A loop glutamate stood out in the binding site of the target, a cytoplasmic protein from Enterobacteriaceae: in the starting nanobody, arginines from both CDR1 and CDR2 paired with its charge. All structures and binding changes described here were computed, not measured.

Target sequence: MTMVIGQEDQKCCPACNSDATWQNRDTAWLIRCPMCETFLIRNSTIEILRSDVVYRTLAGDLLKQEGGCDYMLTRGRLANFAKTQLPKSKFQEYFPGDNYE

Starting nanobody: DVQLVESGGGVVQPGGSLRLSCVASGYTSSISRTGWYRQAPGKEREKVAHIRSDGEAFYADSAKGRFTISRDESKNTVYLQMNSLRPEDTAAYYCRAENWEIGEDYWGQGTLVTVSS

Backbone model:
């Protein structure tokens, strides 16, 4: 069944795995989570978060600092945040092809 | 609906201090993060600080060490204490509150801060 824009579903938060509400916003999901509060995310970024706990930890910490109902969590924003959180070698492991500096 | 009213803006000399207030009224029970944004003429609006529902505060680099955000839940009020003000802090300051249960946000009308000799 195709989800209708604005329709809600109860699924775990893609960043912290707490019980959350996912609202369809056409090209993205609005996540309402008791721990991360609100943010927008696209399926491509969800796949990144699912691939490794390092991405989910970065996402949770970033969302505390940024977040909001108009804030799109993206790979680019994760990479920029990771520059301040990870040593260079670890950054290159998780964000190959991105400039650490 | 939620209504936000800012106050405390004004004219101050460099090195001075101001305290901004943002009073929320209406349906305030599910307000999560509340914060301050500013916009100088010809520039994009930028975040200054916000406070989460659990009381944890976060600051833009330009504000760290000089500004303090705090909340008084009994008055539904969020404050921005601004110290060591500089001319580049001159802007309209806006309060923003978010209701996480419905994923909507609210903005105040703004209060003007001018830092000049």
């Amino acid at each position: 069944m195709t989800m209708v824009i604005g329709q809600e579903d109860q699924k775990c938060c893609p960043a912290c795995n707490s019980d959350a509400t996912w609202q369809n916003r056409d090209t993205a999901w609005l996540i309402r989570c008791p721990m991360c509060e609100t943010f927008l995310i696209r399926n491509s970024t969800i796949e990144i978060l699912r691939s490794d706990v390092v991405y989910r930890t970065l996402a949770g910490d970033l969302l505390k600092q940024e977040g909001g109902c108009d804030y799109m969590l993206t790979r680019g924003r994760l990479a920029n945040f990771a520059k301040t959180q990870l040593p260079k070698s670890k950054f290159q492991e998780y964000f190959p092809g991105d400039n650490y500096e | 609906d939620v209504q936000l009213v800012e106050s405390g803006g004004g004219v101050v000399q460099p090195g001075g201090s101001l305290r901004l207030s943002c009073v929320a009224s209406g349906y305030t029970s599910s307000i999560s993060r509340t914060g301050w944004y500013r916009q100088a003429p010809g520039k994009e609006r930028e975040k200054v600080a916000h406070i989460r529902s659990d009381g944890e505060a976060f600051y833009a680099d330009s504000a760290k060490g000089r500004f303090t955000i705090s909340r008084d839940e009994s008055k539904n009020t969020v404050y921005l204490q601004m110290n060591s003000l500089r001319p580049e802090d001159t802007a309209a300051y806006y309060c923003r509150a978010e209701n996480w249960e419905i994923g909507e946000d609210y903005w105040g009308q703004g209060t003007l801060v001018t830092v000049s000799s």

Residues are numbered sequentially along each chain, not by an antibody scheme, making that target glutamate Glu37.

## Design 1: R33H

With R33H in CDR1, computed binding went down. The binder's Arg33 had formed a salt bridge with target Glu37 and hydrogen-bonded to the backbone of Leu63 and Glu66. Histidine, shorter and mostly neutral, probably could not span these partners, though the variant could not be placed reliably.

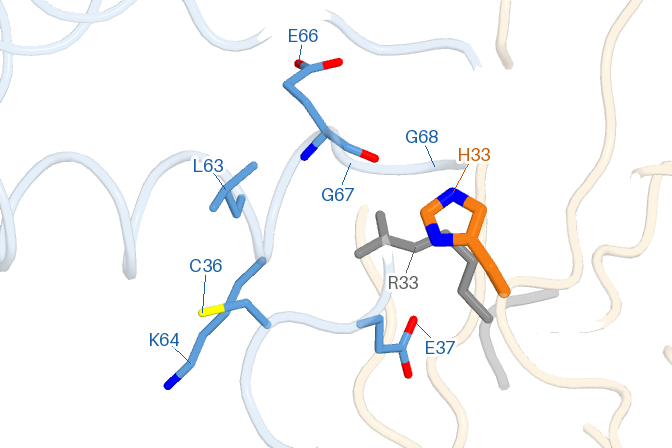
R33H near target Glu37, Leu63 and Glu66, with the old side chain gray, the new one orange and target residues blue. Each close-up shows one of several predicted models, with close polar atoms joined by dashes; the discussion ignores those that don't recur across predictions.

## Design 2: R52K

R52K in CDR2 came out behind in the prediction. The binder's Arg52 had paired with target Glu37, hydrogen-bonded to the Met35 backbone and rested against Lys64. No dependable complex emerged, but lysine keeps the charge, which suggests that arginine's reach and broad guanidinium group mattered.

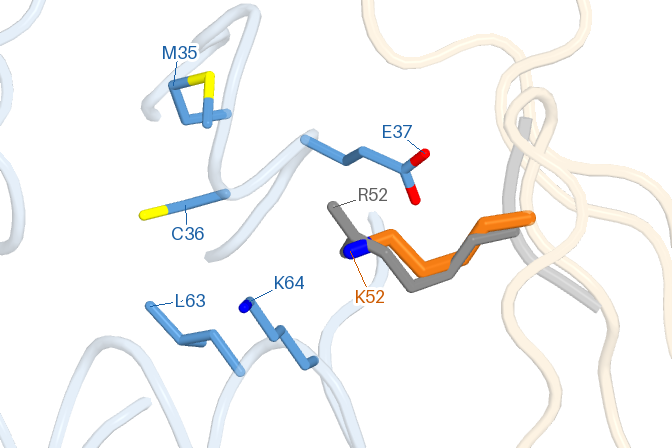
R52K overlaid on the earlier pose, beside target Met35, Glu37 and Lys64.

## Design 3: R33S+S53Y

Predicted affinity fell with R33S+S53Y. Both original residues had engaged target Glu37, Arg33 by charge and CDR2's Ser53 by hydrogen bonding. The new binding geometry was uncertain, and the two effects could not be separated.

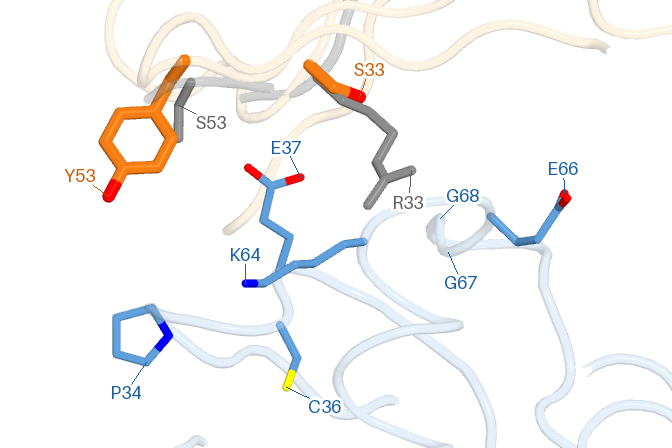
R33S+S53Y superimposed on the earlier pose, near target Glu37 and Glu66.

## Design 4: G103A

G103A in CDR3 came out ahead in the prediction and became the running best. Like the glycine, the alanine only grazed target Leu30, Arg32, Thr38 and Cys69. The backbone of binder Trp100 gained a hydrogen bond to target Thr38, while other contacts lapsed, including binder Lys47's salt bridge with target Glu66. Alanine may have stiffened the loop; the contacts alone did not explain the gain.

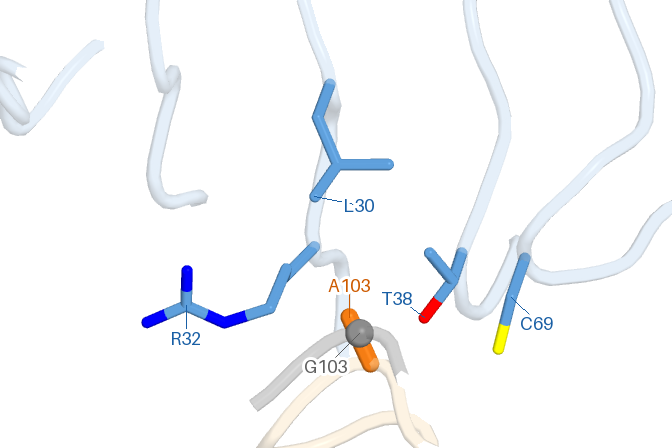
G103A beside target Leu30, Arg32, Thr38 and Cys69.

## Design 5: R96H+A103V

R96H+A103V, both in CDR3, sent computed binding down sharply. The binder's Arg96 had formed a salt bridge with target Asp70, and Ala103 had lain near target Arg32 and Thr38. Lost charge or crowding by the branched valine could have been responsible, but no trustworthy structure distinguished them.

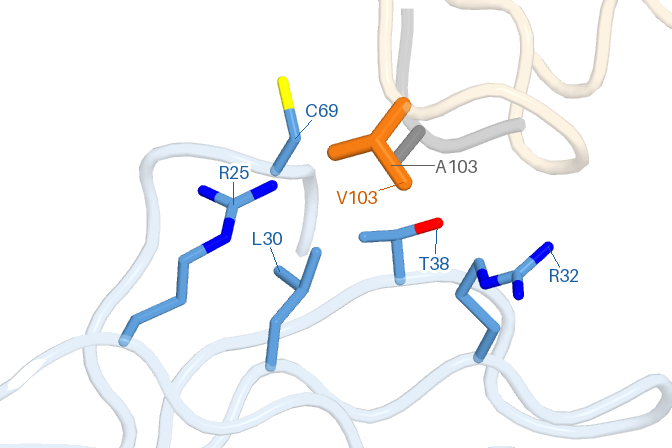
A103V among target Leu30, Arg32 and Thr38.

## Design 6: H50N+R96Y

H50N+R96Y was far inferior by the score. In CDR2, His50 had hydrogen-bonded to the target's Lys64 backbone and lain against Gln65. Asparagine may have fallen short of that helix, and tyrosine lacks the charge to pair with target Asp70. The variant's placement was unresolved.

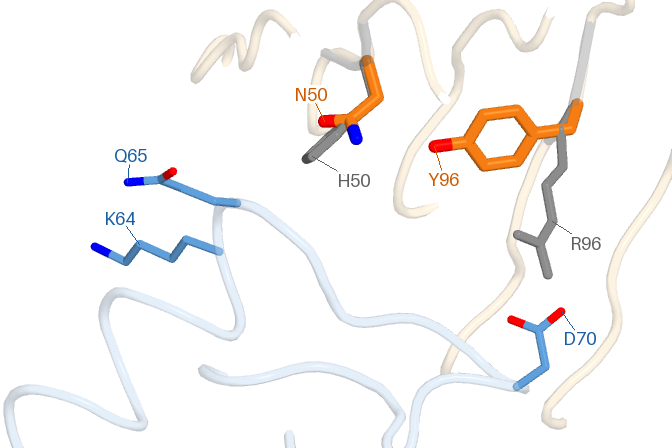
H50N+R96Y overlaid on the earlier pose, with target Lys64, Gln65 and Asp70.

## Design 7: D105Y

D105Y in CDR3 left predicted affinity about level and was not kept. Whereas the aspartate had only brushed target Cys69, tyrosine packed against Cys69 and Asp70 and hydrogen-bonded to both. Losses elsewhere, including binder Arg96's salt bridge with target Asp70, may have offset these gains.

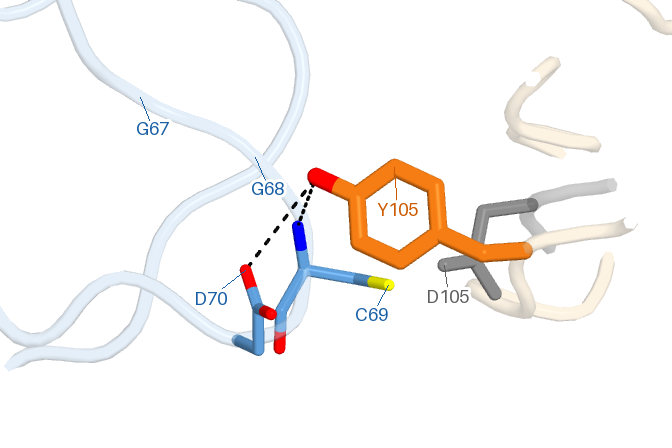
D105Y next to target Gly68, Cys69 and Asp70.

## Design 8: E98L+E104R

Predicted affinity rose with E98L+E104R, and both CDR3 edits joined the running best. Binder Glu98 had hydrogen-bonded to the target's Cys69 backbone; leucine instead packed against Glu37 and Gly68. Binder position 104 stayed at the fringe, while Arg33 gained hydrogen bonds to the target backbone and Arg96 lost its salt bridge. Less negative charge plausibly suited this acidic site, but neither edit could be credited alone.

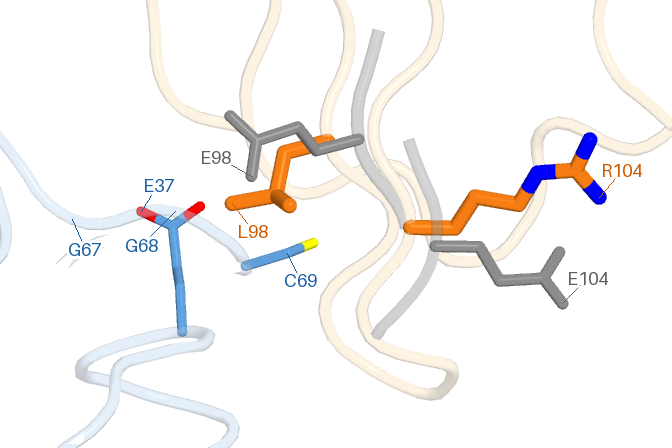
E98L+E104R near target Glu37, Gly68 and Cys69.

## Design 9: H50K+F58L

The CDR2 pair H50K+F58L came out far behind in the prediction. The rings of binder His50 and Phe58 had together covered target Lys64 and Gln65. Flexible, nonaromatic replacements probably fitted this helix poorly, although no reliable arrangement was obtained.

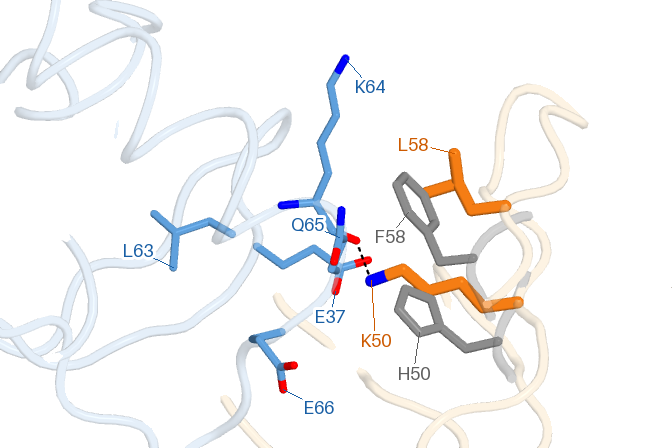
H50K+F58L beside target Lys64 and Gln65.

## Design 10: F58Y

Computed binding hardly moved with F58Y, so the running best stood. Tyrosine lay against target Lys64 and Gln65 as phenylalanine had, suggesting that the ring did the work and the hydroxyl added little.

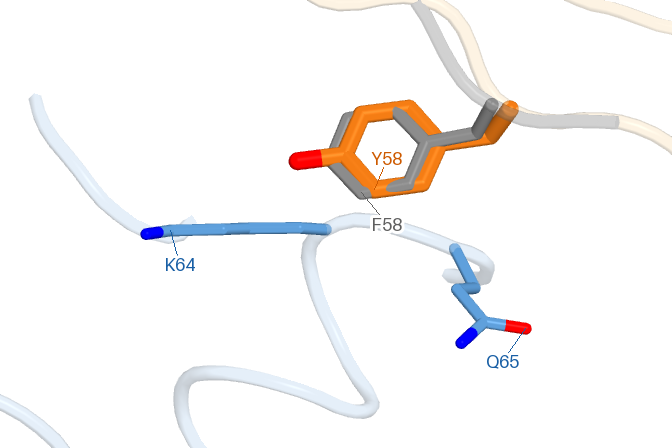
F58Y with target Lys64 and Gln65.

## Design 11: R33S

With R33S alone, predicted affinity fell steeply. Binder Arg33 had linked target Glu37 to the backbone of Leu63, Lys64 and Glu66. A small, neutral serine presumably could not replace that network, and the binder found no convincing position.

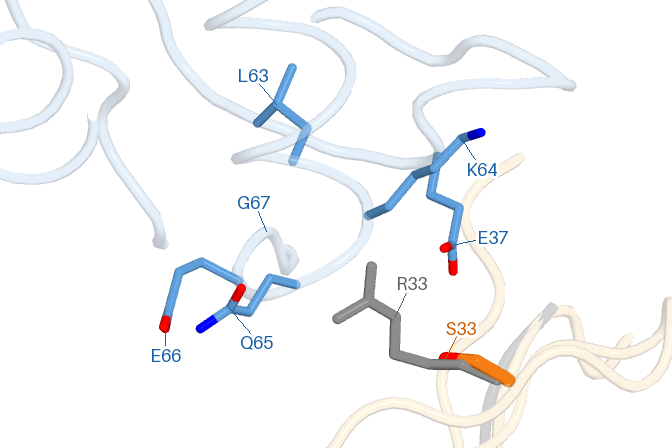
R33S laid over the earlier pose, with target Glu37, Leu63, Lys64 and Glu66.

## Design 12: S32D+F58I

S32D+F58I proved greatly inferior by the score. CDR1's Ser32 had hydrogen-bonded to target Glu37, which an aspartate would be expected to repel, and isoleucine removed the ring facing target Lys64 and Gln65. With the complex poorly defined, either cause remained possible.

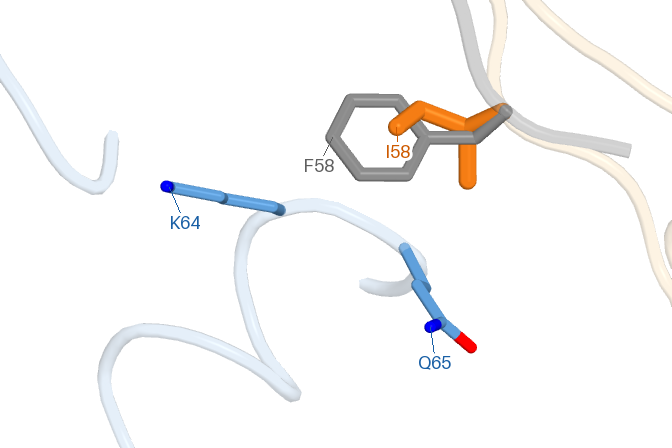
F58I beside target Lys64 and Gln65.

## Design 13: D105Y

When D105Y was added to the design carrying E98L+E104R, computed binding went up, giving a new running best. Binder Asp105 had sat near the like-charged target Asp70. Tyrosine hydrogen-bonded to that residue and the Cys69 backbone and packed along Gly68 and Cys69, though binder Trp100 lost its bond to target Thr38. The same edit had been neutral in design 7. Here it may have helped because there was repulsion to relieve and no Arg96 salt bridge left for the binder to lose.

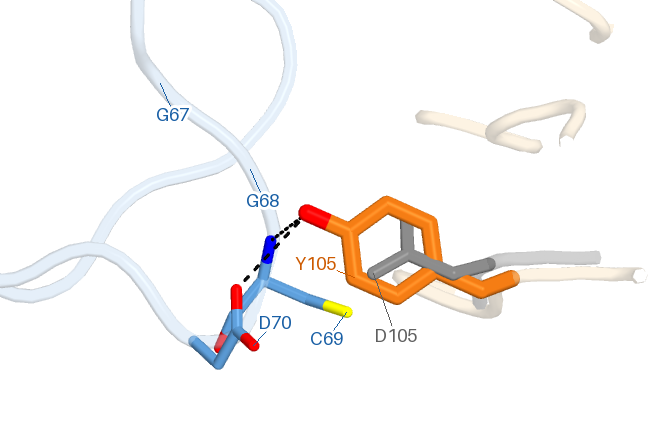
D105Y alongside target Gly68, Cys69 and Asp70.

## Design 14: H50Q

H50Q brought a large fall in predicted affinity. Glutamine lost histidine's hydrogen bond to the target's Lys64 backbone and scarcely reached Gln65. Binder Arg52 also lost its salt bridge with target Glu37, so the histidine may have helped seat neighbouring side chains.

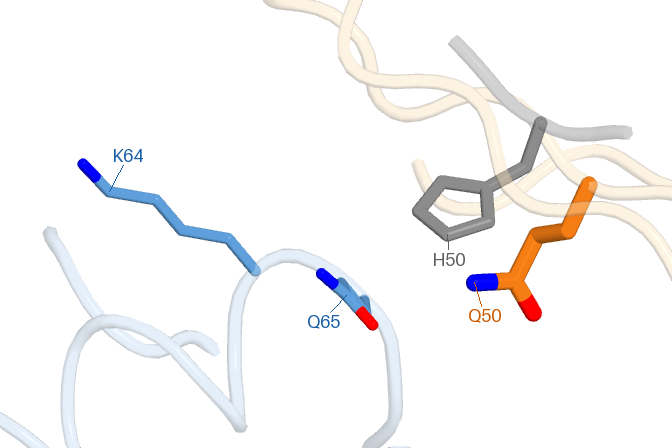
H50Q near target Lys64 and Gln65.

## Design 15: R33T

R33T finished far behind in the prediction. The binder adopted a different pose, with Thr33 against target Gln85 in place of arginine's contacts around Glu37. Like histidine and serine, threonine apparently lacked the necessary length and charge.

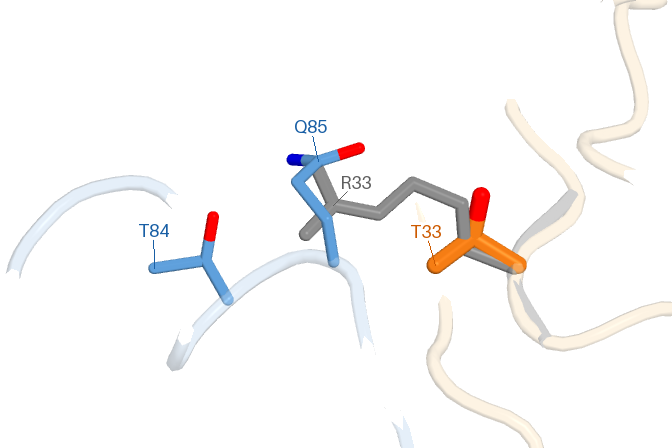
R33T with the old binder laid onto the new pose, near target Thr84 and Gln85.

## Design 16: L98F

Computed binding went far down with L98F. In the running best, Leu98 made only light contact with target Glu37, Thr38, Gly68 and Cys69. A rigid ring may have been too bulky there, but the modelled complex was too uncertain to confirm it.

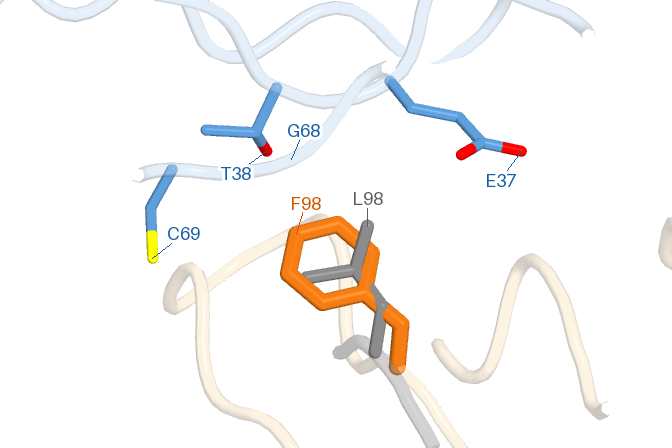
L98F among target Glu37, Thr38, Gly68 and Cys69.

## Design 17: L98A

L98A was inferior by the score. Alanine kept none of leucine's light contacts consistently, although binder Trp100 regained its hydrogen bond to target Thr38. Together with L98F, this suggested a space suited to a medium-sized side chain.

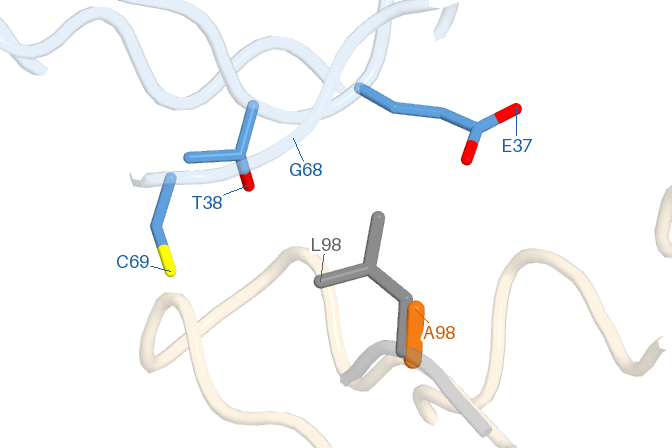
L98A with target Glu37, Thr38, Gly68 and Cys69.

## Design 18: D54S

D54S in CDR2 roughly tied in the prediction and was not carried forward. Neither side chain made lasting contact with the target, consistent with a position outside the interface.

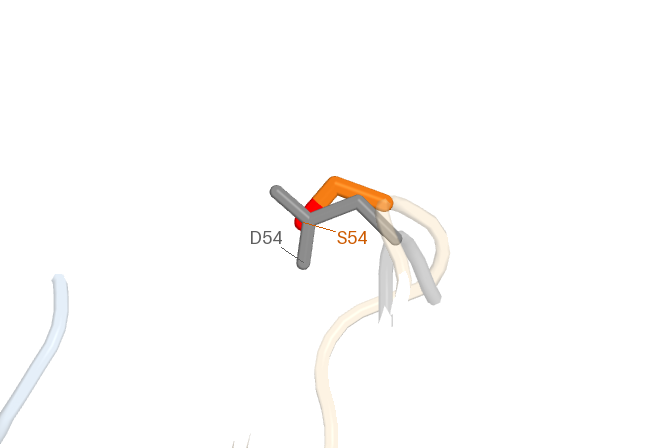
D54S, with no target residue close enough to draw.

## Design 19: R52E

Predicted affinity fell heavily with R52E. Binder Arg52 had contacted target Met35, Glu37 and Lys64. No credible binding mode emerged, but turning attraction to Glu37 into repulsion would explain why glutamate appeared more damaging than lysine had.

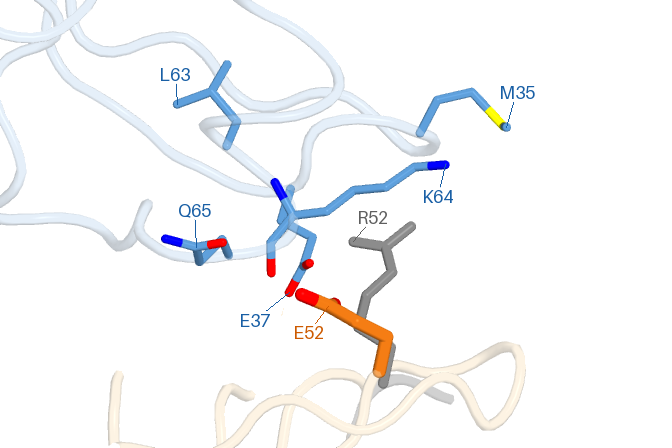
R52E overlaid on the earlier pose, near target Met35, Glu37 and Lys64.

## The final design and the target's preferences

Design 13 was the overall best, carrying E98L+G103A+E104R+D105Y. Its predicted affinity was far above that of the starting nanobody, and its interface was modelled with moderate confidence.

Final sequence: DVQLVESGGGVVQPGGSLRLSCVASGYTSSISRTGWYRQAPGKEREKVAHIRSDGEAFYADSAKGRFTISRDESKNTVYLQMNSLRPEDTAAYYCRALNWEIARYYWGQGTLVTVSS

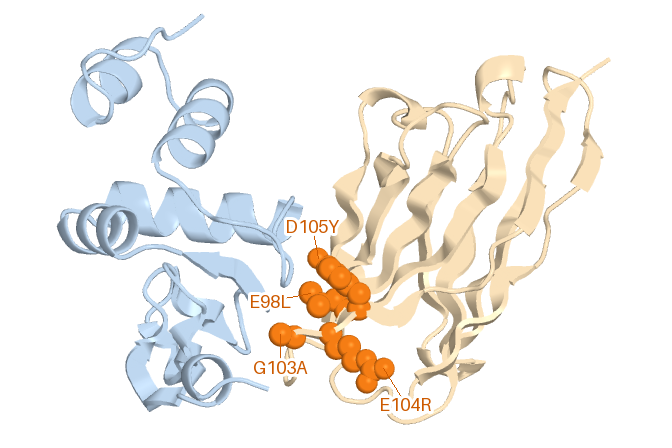
The final complex, with the target pale blue, the binder pale orange and side chains that differ from the start as orange spheres.

The predictions favored arginines at binder positions 33 and 52, pairing with target Glu37 while reaching nearby backbone, and a small, neutral Ser32 beside them. Against the target's Lys64 and Gln65, they favored histidine at binder position 50 and an aromatic ring, phenylalanine or tyrosine, at 58. Binder Lys47, Trp100 and Glu101 also made contacts but were never varied.

In CDR3, the predictions favored a medium-sized leucine at 98, alanine at 103 and, once E98L+E104R was present, tyrosine at 105 facing target Cys69 and Asp70. They weighed against replacing binder Arg33, Arg52 or His50, enlarging or shrinking Leu98, and placing acidic side chains near target Glu37 or Asp70.